Notes on a minibinder against a DUF1499 domain-containing protein from Tautonia

The binder covers a surface formed mainly by two stretches of the target. One displays leucine, tryptophan and phenylalanine among arginines, and the other is a glycine-containing loop leading into a helix.

Target sequence: MSWFDGLRRNRAELRVDATDPDLRPFAVSLAPIHAVTWARGVIAGWPRWTVVAAYEDRGMIHATHTTRLWRFTDDVHLAFEPDSRGSLVSARSQSRVGKGDLGQNARNLKELSRRLHRADSDRQARMASGAAARG

Starting binder, 92 residues: STEYILTIIETVSDNETIFEDENGNKYRLIVDGDRRTIYDESGNVAFGFTFSQVSFDGFDVVVDMDDGSIVTFIYDEDIETVTVRVEPDPNQ

The two are predicted to dock like this:
């Protein structure tokens, strides 16, 4: 059975053409190798998220999200590609069990997008404050 | 079809949750590997399923029961309730 067999798969992806802006690839302000190192630490601190593996040289992270109550696990794969703003982040979320479910996987990707954006903004603000204090 | 409303009254651990129904009866959800089992107050299985029985409809968990019935679990985390919809096998 291929990874993309029919209507029985449960997955979502960040897409350039997504109607919801939170479901589009997004930029973070670190080059890929540094973005992976930073993001793995950020994700590891989120409740119900776990970093399974991080590949700094390849710009990739494999994480999981576990749902409340029923404790179902989804695999979340991030890719960090060079971009003039730092890195362009793409991601996909895939349920390990069950059939048909774009709702939870899309929710995982929205959470990922919002929280990494916030963490990147907070990191930039801290660096700006530190530079001002030294100058 | 028949619907029951369960209120989450205690999260004992990641693998154990206590519910109360509309009549005050308590139930216990146990998470164990690929199995999810809800026990009544007497320790009898009220519901049980494995991952092979599960489909998702958005955020809802849809379970194909061994007797042909369909059970849908609708979790509302904002108000800590689970609606259990039971649809008997139309061919019985």
């Amino acid at each position: 059975m291929s990874w993309f067999d029919g209507l029985r798969r449960n997955r979502a992806e960040l897409r350039v053409d997504a109607t919801d802006p939170d479901l589009r690839p997004f930029a973070v302000s670190l080059a890929p190798i540094h973005a992976v190192t930073w993001a793995r630490g950020v994700i590891a601190g989120w409740p119900r998220w776990t970093v399974v593996a991080a590949y700094e040289d390849r710009g990739m992270i494999h994480a999981t999200h576990t749902t409340r109550l029923w404790r179902f696990t989804d695999d979340v794969h991030l890719a960090f590609e060079p971009d003039s703003r730092g890195s362009l982040v793409s991601a996909r979320s895939q349920s390990r069990v069950g059939k048909g479910d774009l709702g939870q996987n899309a929710r995982n990707l929205k959470e990922l997008s919002r929280r990494l954006h916030r963490a990147d903004s907070d990191r930039q603000a801290r660096m700006a404050s530190g530079a001002a204090a030294r100058g | 079809s028949t619907e029951y409303i369960l209120t989450i009254i205690e999260t004992v651990s990641d693998n154990e949750t206590i519910f109360e129904d509309e009549n005050g009866n308590k139930y216990r959800l146990i998470v164990d590997g690929d199995r999810r089992t809800i026990y009544d107050e007497s320790g009898n299985v009220a519901f049980g399923f494995t991952f092979s029985q599960v489909s998702f409809d958005g955020f809802d968990v849809v379970v194909d029961m061994d007797d042909g019935s369909i059970v849908t679990f609708i979790y509302d985390e904002d108000i800590e309730t689970v609606t259990v919809r039971v649809e008997p096998d139309p061919n019985q």

All structures and outcomes here are computed, and none is measured. Target residues are labelled as such, and all others belong to the binder. At the start, the binder's strands lay mostly hydrophobic side chains against target Leu69, Trp70 and Phe72.

1. Asp14 to Trp and Val54 to Glu. The variant scores far below the start. Asp14 had formed a salt bridge with target Arg71, which tryptophan cannot make, while Val54 had only grazed the target. The model cannot place the variant reliably, so its new contacts are unknown.

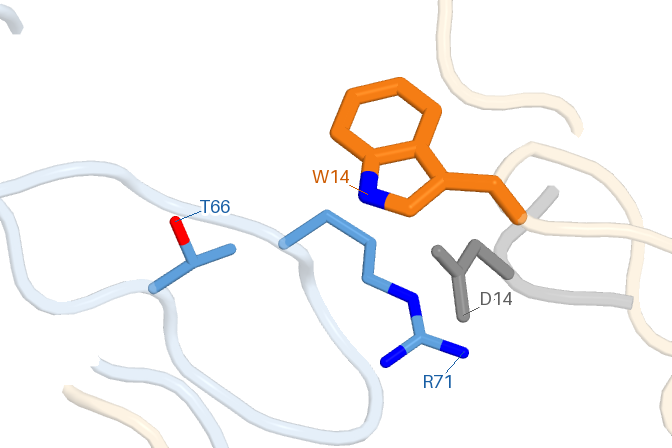
Asp14 to Trp near target Thr66 and Arg71, with the old side chain gray, the new one orange and target residues blue. Only one of the repeated predictions is pictured each time, with dashes for its possible hydrogen bonds; only those that persist from model to model count as bonds in the text.

2. Val31 to Ile and Phe51 to Asp. Predicted affinity increases, and both edits are carried forward. On strand 3, the larger isoleucine keeps target Arg71 and also reaches target Trp70. Loop residue 51 stays against target Val97 but leaves target Phe72, which Arg36 and Val54 now touch. Either edit could supply the gain.

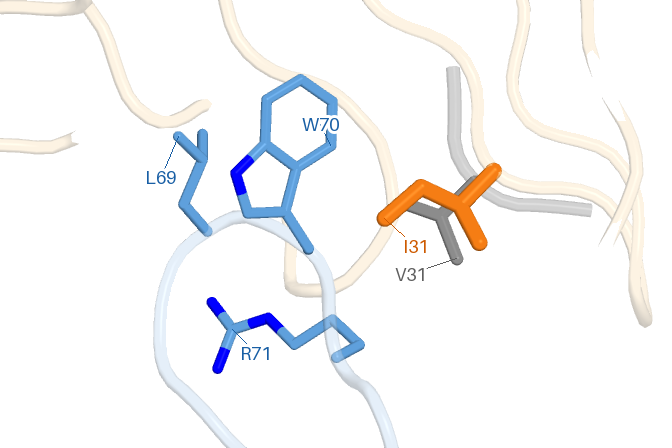
Val31 to Ile beside target Leu69, Trp70 and Arg71.

3. Phe56 to Ala and Asp57 to Thr. The variant scores level with the best design so far and is set aside. On strand 6, Ala56 meets target Gly100 and Leu102, while Thr57 takes over the contact with target Phe72 and removes a negative charge near target Asp101. Phe59 loses target Gly103 and Gln104, so gains and losses may cancel.

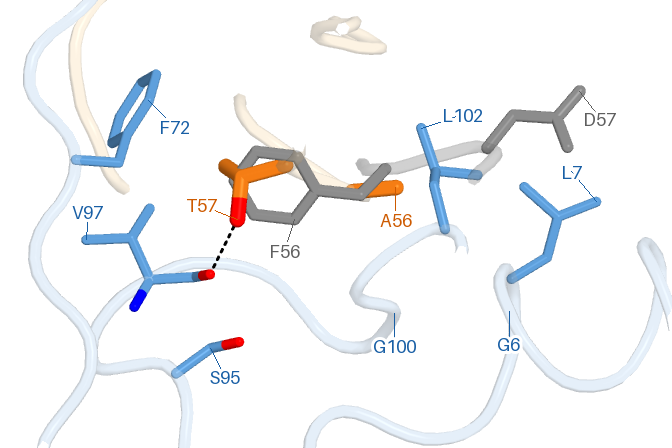
Phe56 to Ala and Asp57 to Thr among target Phe72, Val97, Gly100 and Leu102.

4. Phe49 to Trp and Asp57 to Thr. Predicted affinity is essentially unchanged, and neither edit is kept. The larger ring on strand 5 rests against target Trp70, which Phe49 only brushed. With Phe56 still present, Thr57 hardly reaches the target, and Asp14 loses its backbone hydrogen bond to target Arg71.

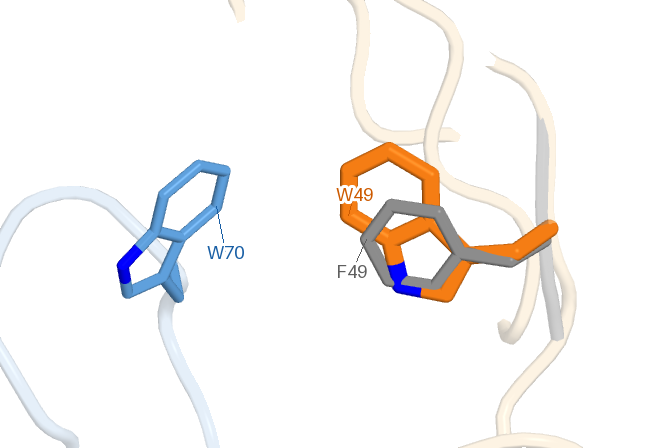
Phe49 to Trp beside target Trp70.

5. Thr11 to Tyr, Ser55 to Gln and Phe56 to Tyr. This variant comes out behind in the prediction. Tyr11 reaches target Arg68, and Gln55 pairs with the backbone of target Lys99 and Gly100. Residue 56 leaves target Phe72 and hydrogen-bonds to target Arg8, while Phe59 loses target Gly103 and Gln104, perhaps outweighing the additions.

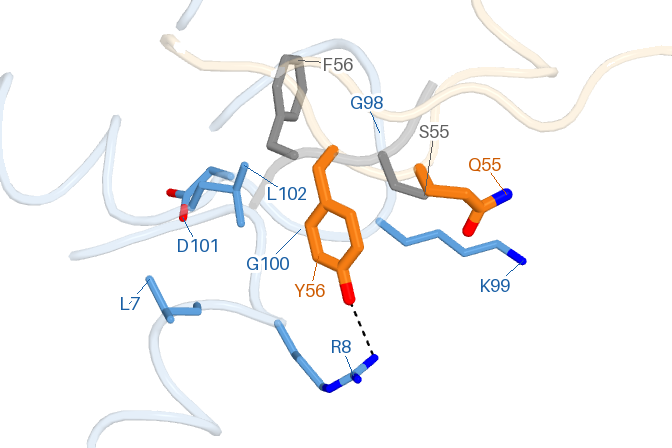
Phe56 to Tyr and Ser55 to Gln near target Arg8, Lys99, Gly100 and Leu102.

6. Ser55 to Tyr and Phe59 to Glu. The pair is predicted to destabilize the complex greatly. Phe59 had rested on target Gly103, Gln104 and Arg107, whereas Glu59 bonds to the backbone of target Arg68 through Trp70. Tyr55 lies along the target loop, and Phe56 loses its backbone bond to target Lys99. Crowding a carboxylate against hydrophobic residues may be costly.

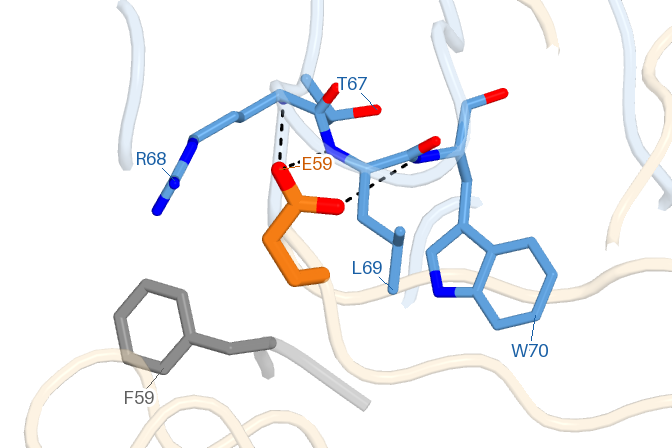
Phe59 to Glu near target Thr67 through Trp70, with the old binder laid onto the new pose.

7. Arg36 to Lys, Val54 to Ile and Phe56 to Ala. By the model, this variant is far less likely to bind. All three original residues touched target Phe72, and Arg36 also bonded to the backbone of target Trp70. No dependable complex emerges to show which edit matters.

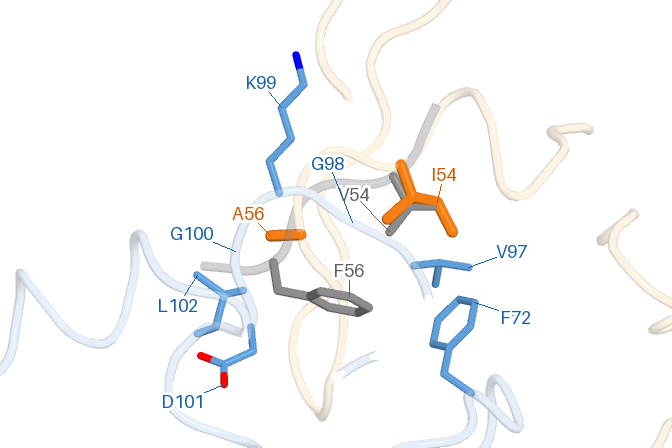
Phe56 to Ala and Val54 to Ile with target Phe72 and Val97 through Leu102.

8. Phe56 to Tyr and Phe59 to Glu. Predicted affinity decreases. Tyr56 keeps target Phe72 and adds hydrogen bonds to target Asp74 and Ser95. Glu59 again trades the target helix for the backbone around target Leu69, and Tyr75 loses that leucine. The new polar contacts may not repay the cost of shedding water.

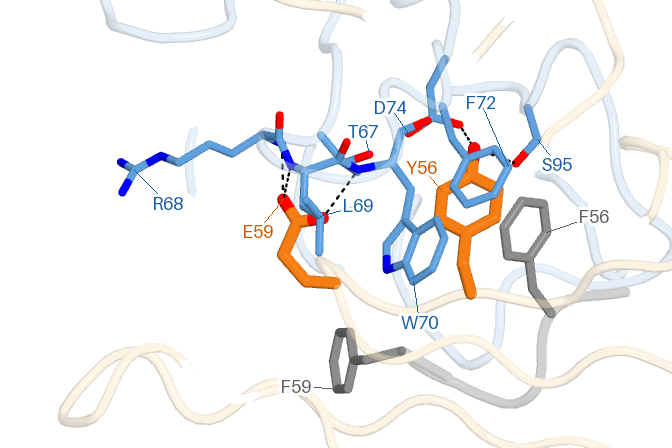
Phe56 to Tyr and Phe59 to Glu among target Leu69, Trp70, Phe72, Asp74 and Ser95.

9. Asp51 to Asn, Ser55 to Tyr and Phe56 to Tyr. The variant scores far below the best design so far. Asn51 keeps target Val97, Tyr55 covers the target loop, and Tyr56 bonds to target Asp74. Phe59 loses target Gly103, Gln104 and Arg107, suggesting that the two tyrosines fit at their neighbor's expense.

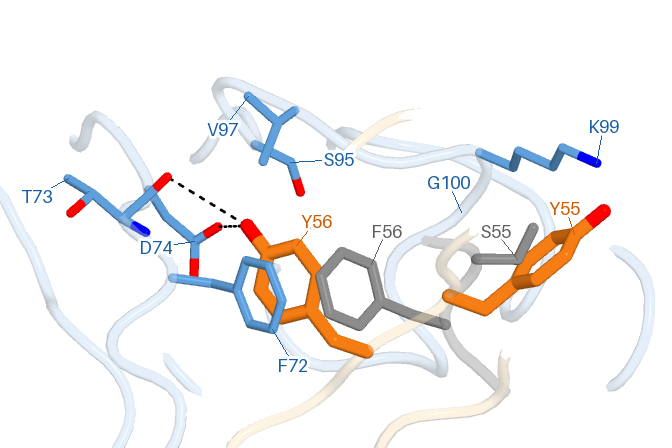
Phe56 to Tyr and Ser55 to Tyr near target Phe72, Asp74, Lys99 and Gly100.

10. Phe49 to Trp, Phe56 to Ala and Asp57 to Thr. The combination comes out ahead in the prediction, and all three edits are kept. Trp49 lies against target Trp70. Ala56 yields target Phe72 to Thr57, which also bonds to the backbone of target Val97 and Gly100. Variant 3 lacks only Trp49 and variant 4 only Ala56, so with Thr57 present, each appears to need the other.

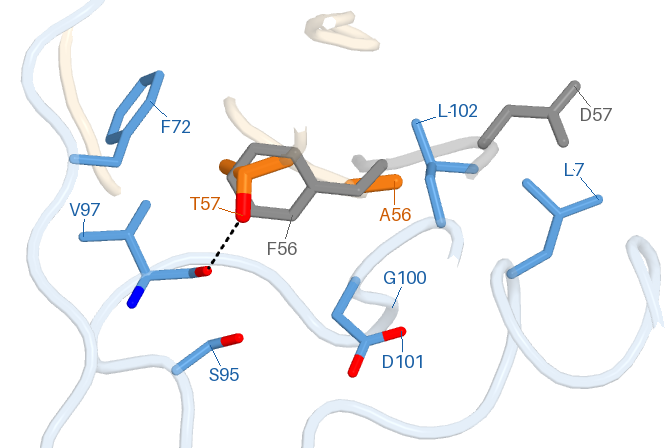
Phe56 to Ala and Asp57 to Thr beside target Phe72, Val97, Gly100 and Leu102.

11. Asn25 to Lys and Thr57 to Asn. These edits are predicted to stabilize the complex, and both are carried forward. Residue 25 has no lasting target contact in either form. Asn57 keeps target Phe72 and both backbone bonds but no longer packs against target Val97. Tyr75 gains a hydrogen bond to target Arg68, though the contacts do not clearly explain the gain.

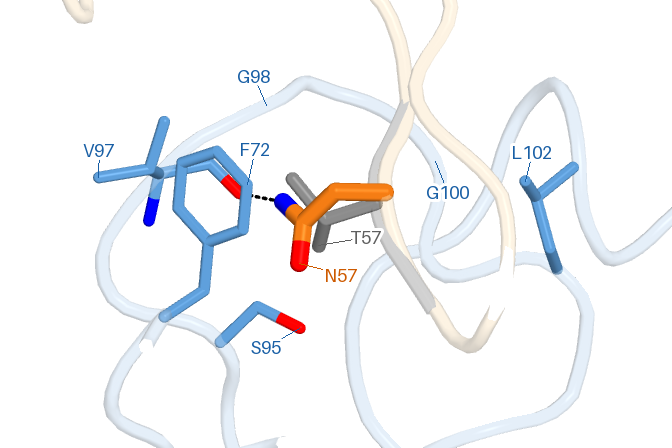
Thr57 to Asn among target Phe72, Val97 and Gly100.

12. Asp51 to Tyr and Asn57 to Ile. Predicted affinity decreases sharply. Tyr51 adds contact with target Phe72 and Ile57 with target Val97, but isoleucine cannot make asparagine's side-chain hydrogen bond to that valine's backbone. This loss may contribute, as may Val54 parting from the same valine.

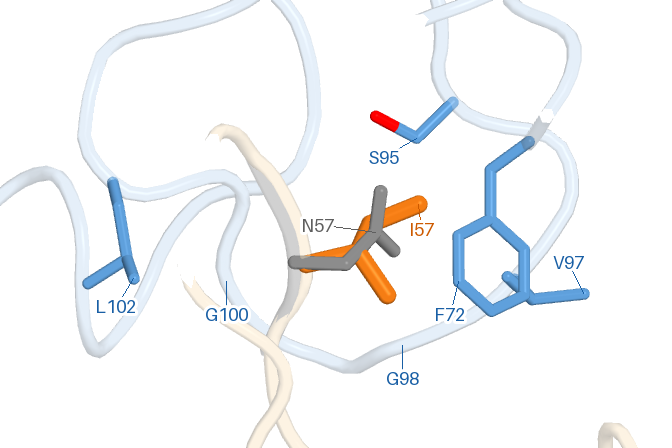
Asn57 to Ile near target Phe72, Val97 and Gly100.

13. Asp51 to Glu, Val61 to Ile and Glu77 to Leu. The variant is less likely to bind, by the model. Glu51 reaches target Phe72, and Ile61 touches target Trp70 and Phe72 just as valine did. Leu77 cannot keep the salt bridge to target Arg68, and Glu80 loses its own, a plausible source of the decline.

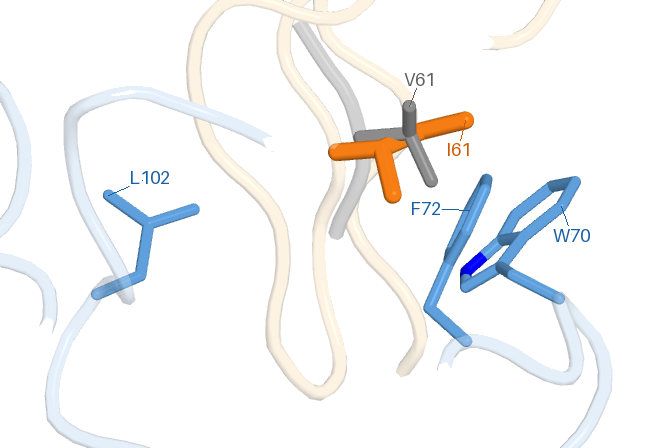
Val61 to Ile beside target Trp70, Phe72 and Leu102.

14. Asn57 to Phe, Tyr75 to Met and Glu80 to Trp. This set comes out far behind in the prediction. Phe57 touches more of the target but lacks the hydrogen bond to target Val97. Met75 and Trp80 give up a hydrogen bond and a salt bridge to target Arg68. Hydrophobic bulk seems a poor substitute for these polar partners.

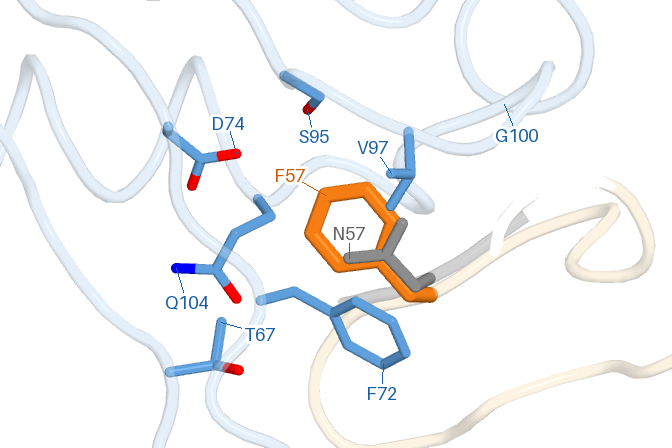
Asn57 to Phe among target Phe72, Ser95, Val97 and Gly100.

15. Ile8 to Met and Asp51 to Leu. The variant scores far below the best design so far. Met8 keeps target Leu69. Leu51 adds target Phe72, while Arg36 loses that ring, Val54 loses target Val97 and Phe59 loses target Arg107. The leucine may be displacing useful neighbors.

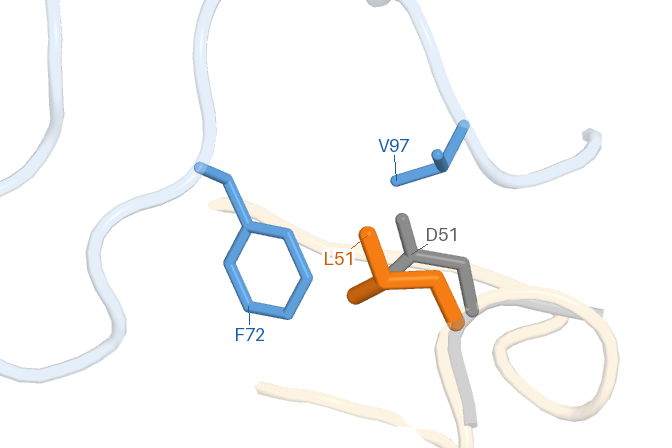
Asp51 to Leu beside target Phe72 and Val97.

16. Leu29 to Met, Ala56 to Val and Glu80 to Asn. Together they are predicted to destabilize the complex severely. Met29 loses target Leu69, and neutral Asn80 gives up the salt bridge to target Arg68. Val56 turns to target Phe72, and the backbone bond with target Lys99 passes from Ser55 to Val54, suggesting shifted strand pairing.

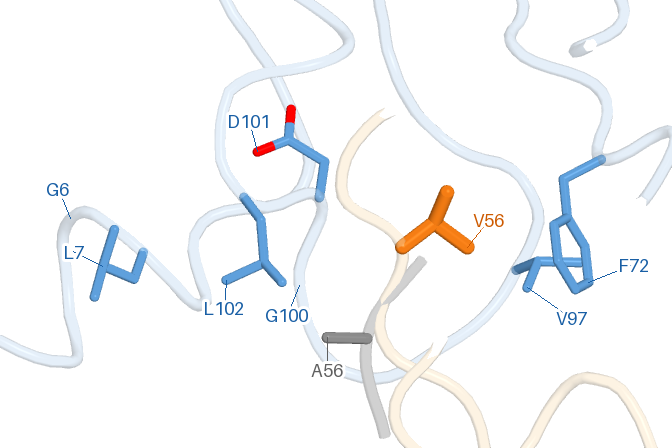
Ala56 to Val near target Phe72, Gly100 and Leu102.

17. Ala56 to Tyr and Asn57 to Asp. Predicted affinity decreases. Tyr56 takes over target Phe72 and the bond to target Val97, Asp57 has no lasting contact, and Ser55 loses its backbone bond to target Lys99. Repulsion from target Asp101 may disfavor aspartate here.

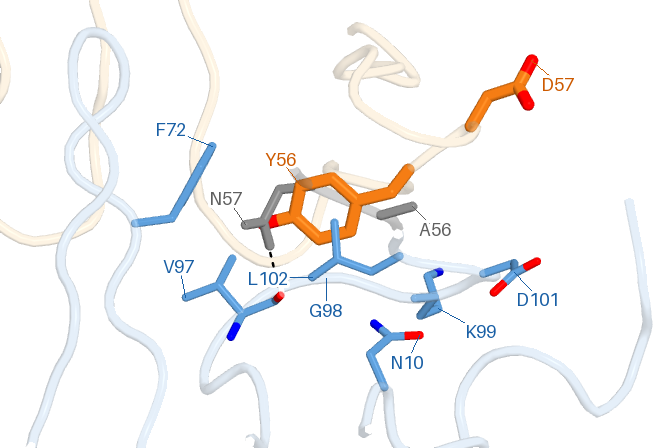
Ala56 to Tyr and Asn57 to Asp near target Phe72, Val97, Lys99 and Asp101.

18. Ile31 to Lys and Asn57 to Asp. By the model, the variant is much less likely to bind. Lys31 loses isoleucine's contacts with target Trp70 and Arg71. Asp57 only skims the surface, and its side chain cannot donate a hydrogen bond to the backbone of target Val97. Either new charge could be responsible.

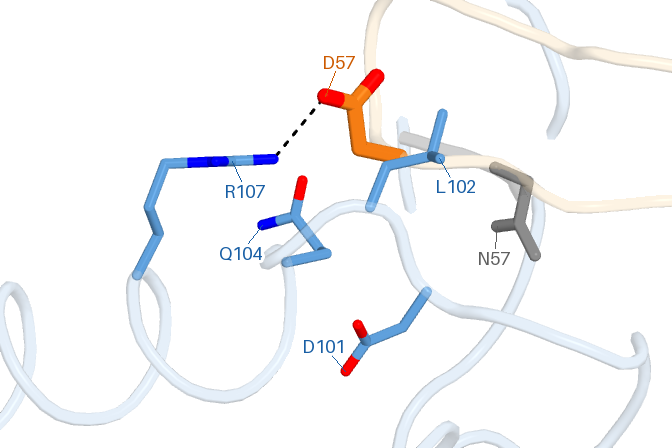
Asn57 to Asp near target Asp101, Leu102, Gln104 and Arg107, with the old binder laid onto the new pose.

The best design overall is variant 11, carrying Asn25 to Lys, Val31 to Ile, Phe49 to Trp, Phe51 to Asp, Phe56 to Ala and Asp57 to Asn. It scores far above the start, and its interface is predicted with confidence.

Final sequence: STEYILTIIETVSDNETIFEDENGKKYRLIIDGDRRTIYDESGNVAFGWTDSQVSANGFDVVVDMDDGSIVTFIYDEDIETVTVRVEPDPNQ

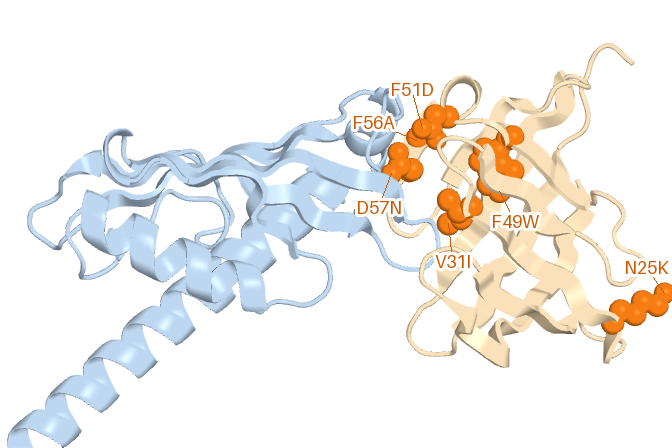
The final complex, with the target pale blue, the binder pale orange and side chains that differ from the start as orange spheres.

Because the edits come in groups, preferences at single positions are inferences. The predictions favor a largely hydrophobic cover for target Leu69 and Trp70, built from Ile8, Phe19, Leu29, Ile31, Trp49, Val61, Phe73 and Val82. Around it they favor polar partners: Asp14 for target Arg71, Arg36 for the adjacent target backbone, and Tyr75, Glu77 and Glu80 for target Arg68.

Along the target loop, the predictions favor backbone pairing through Ser55, a small Ala56 in company with Trp49, and a neutral hydrogen-bond donor at 57 that also touches target Phe72. They keep Asp51 beside target Val97 and Phe59 against target Arg107. They disfavor variants with larger or hydrophobic replacements for Asp51, tyrosine at 55 or 56, acidic or purely hydrophobic residues at 57, glutamate at 59 or lysine at 31, and those that sacrifice the salt bridges to target Arg68 or Arg71.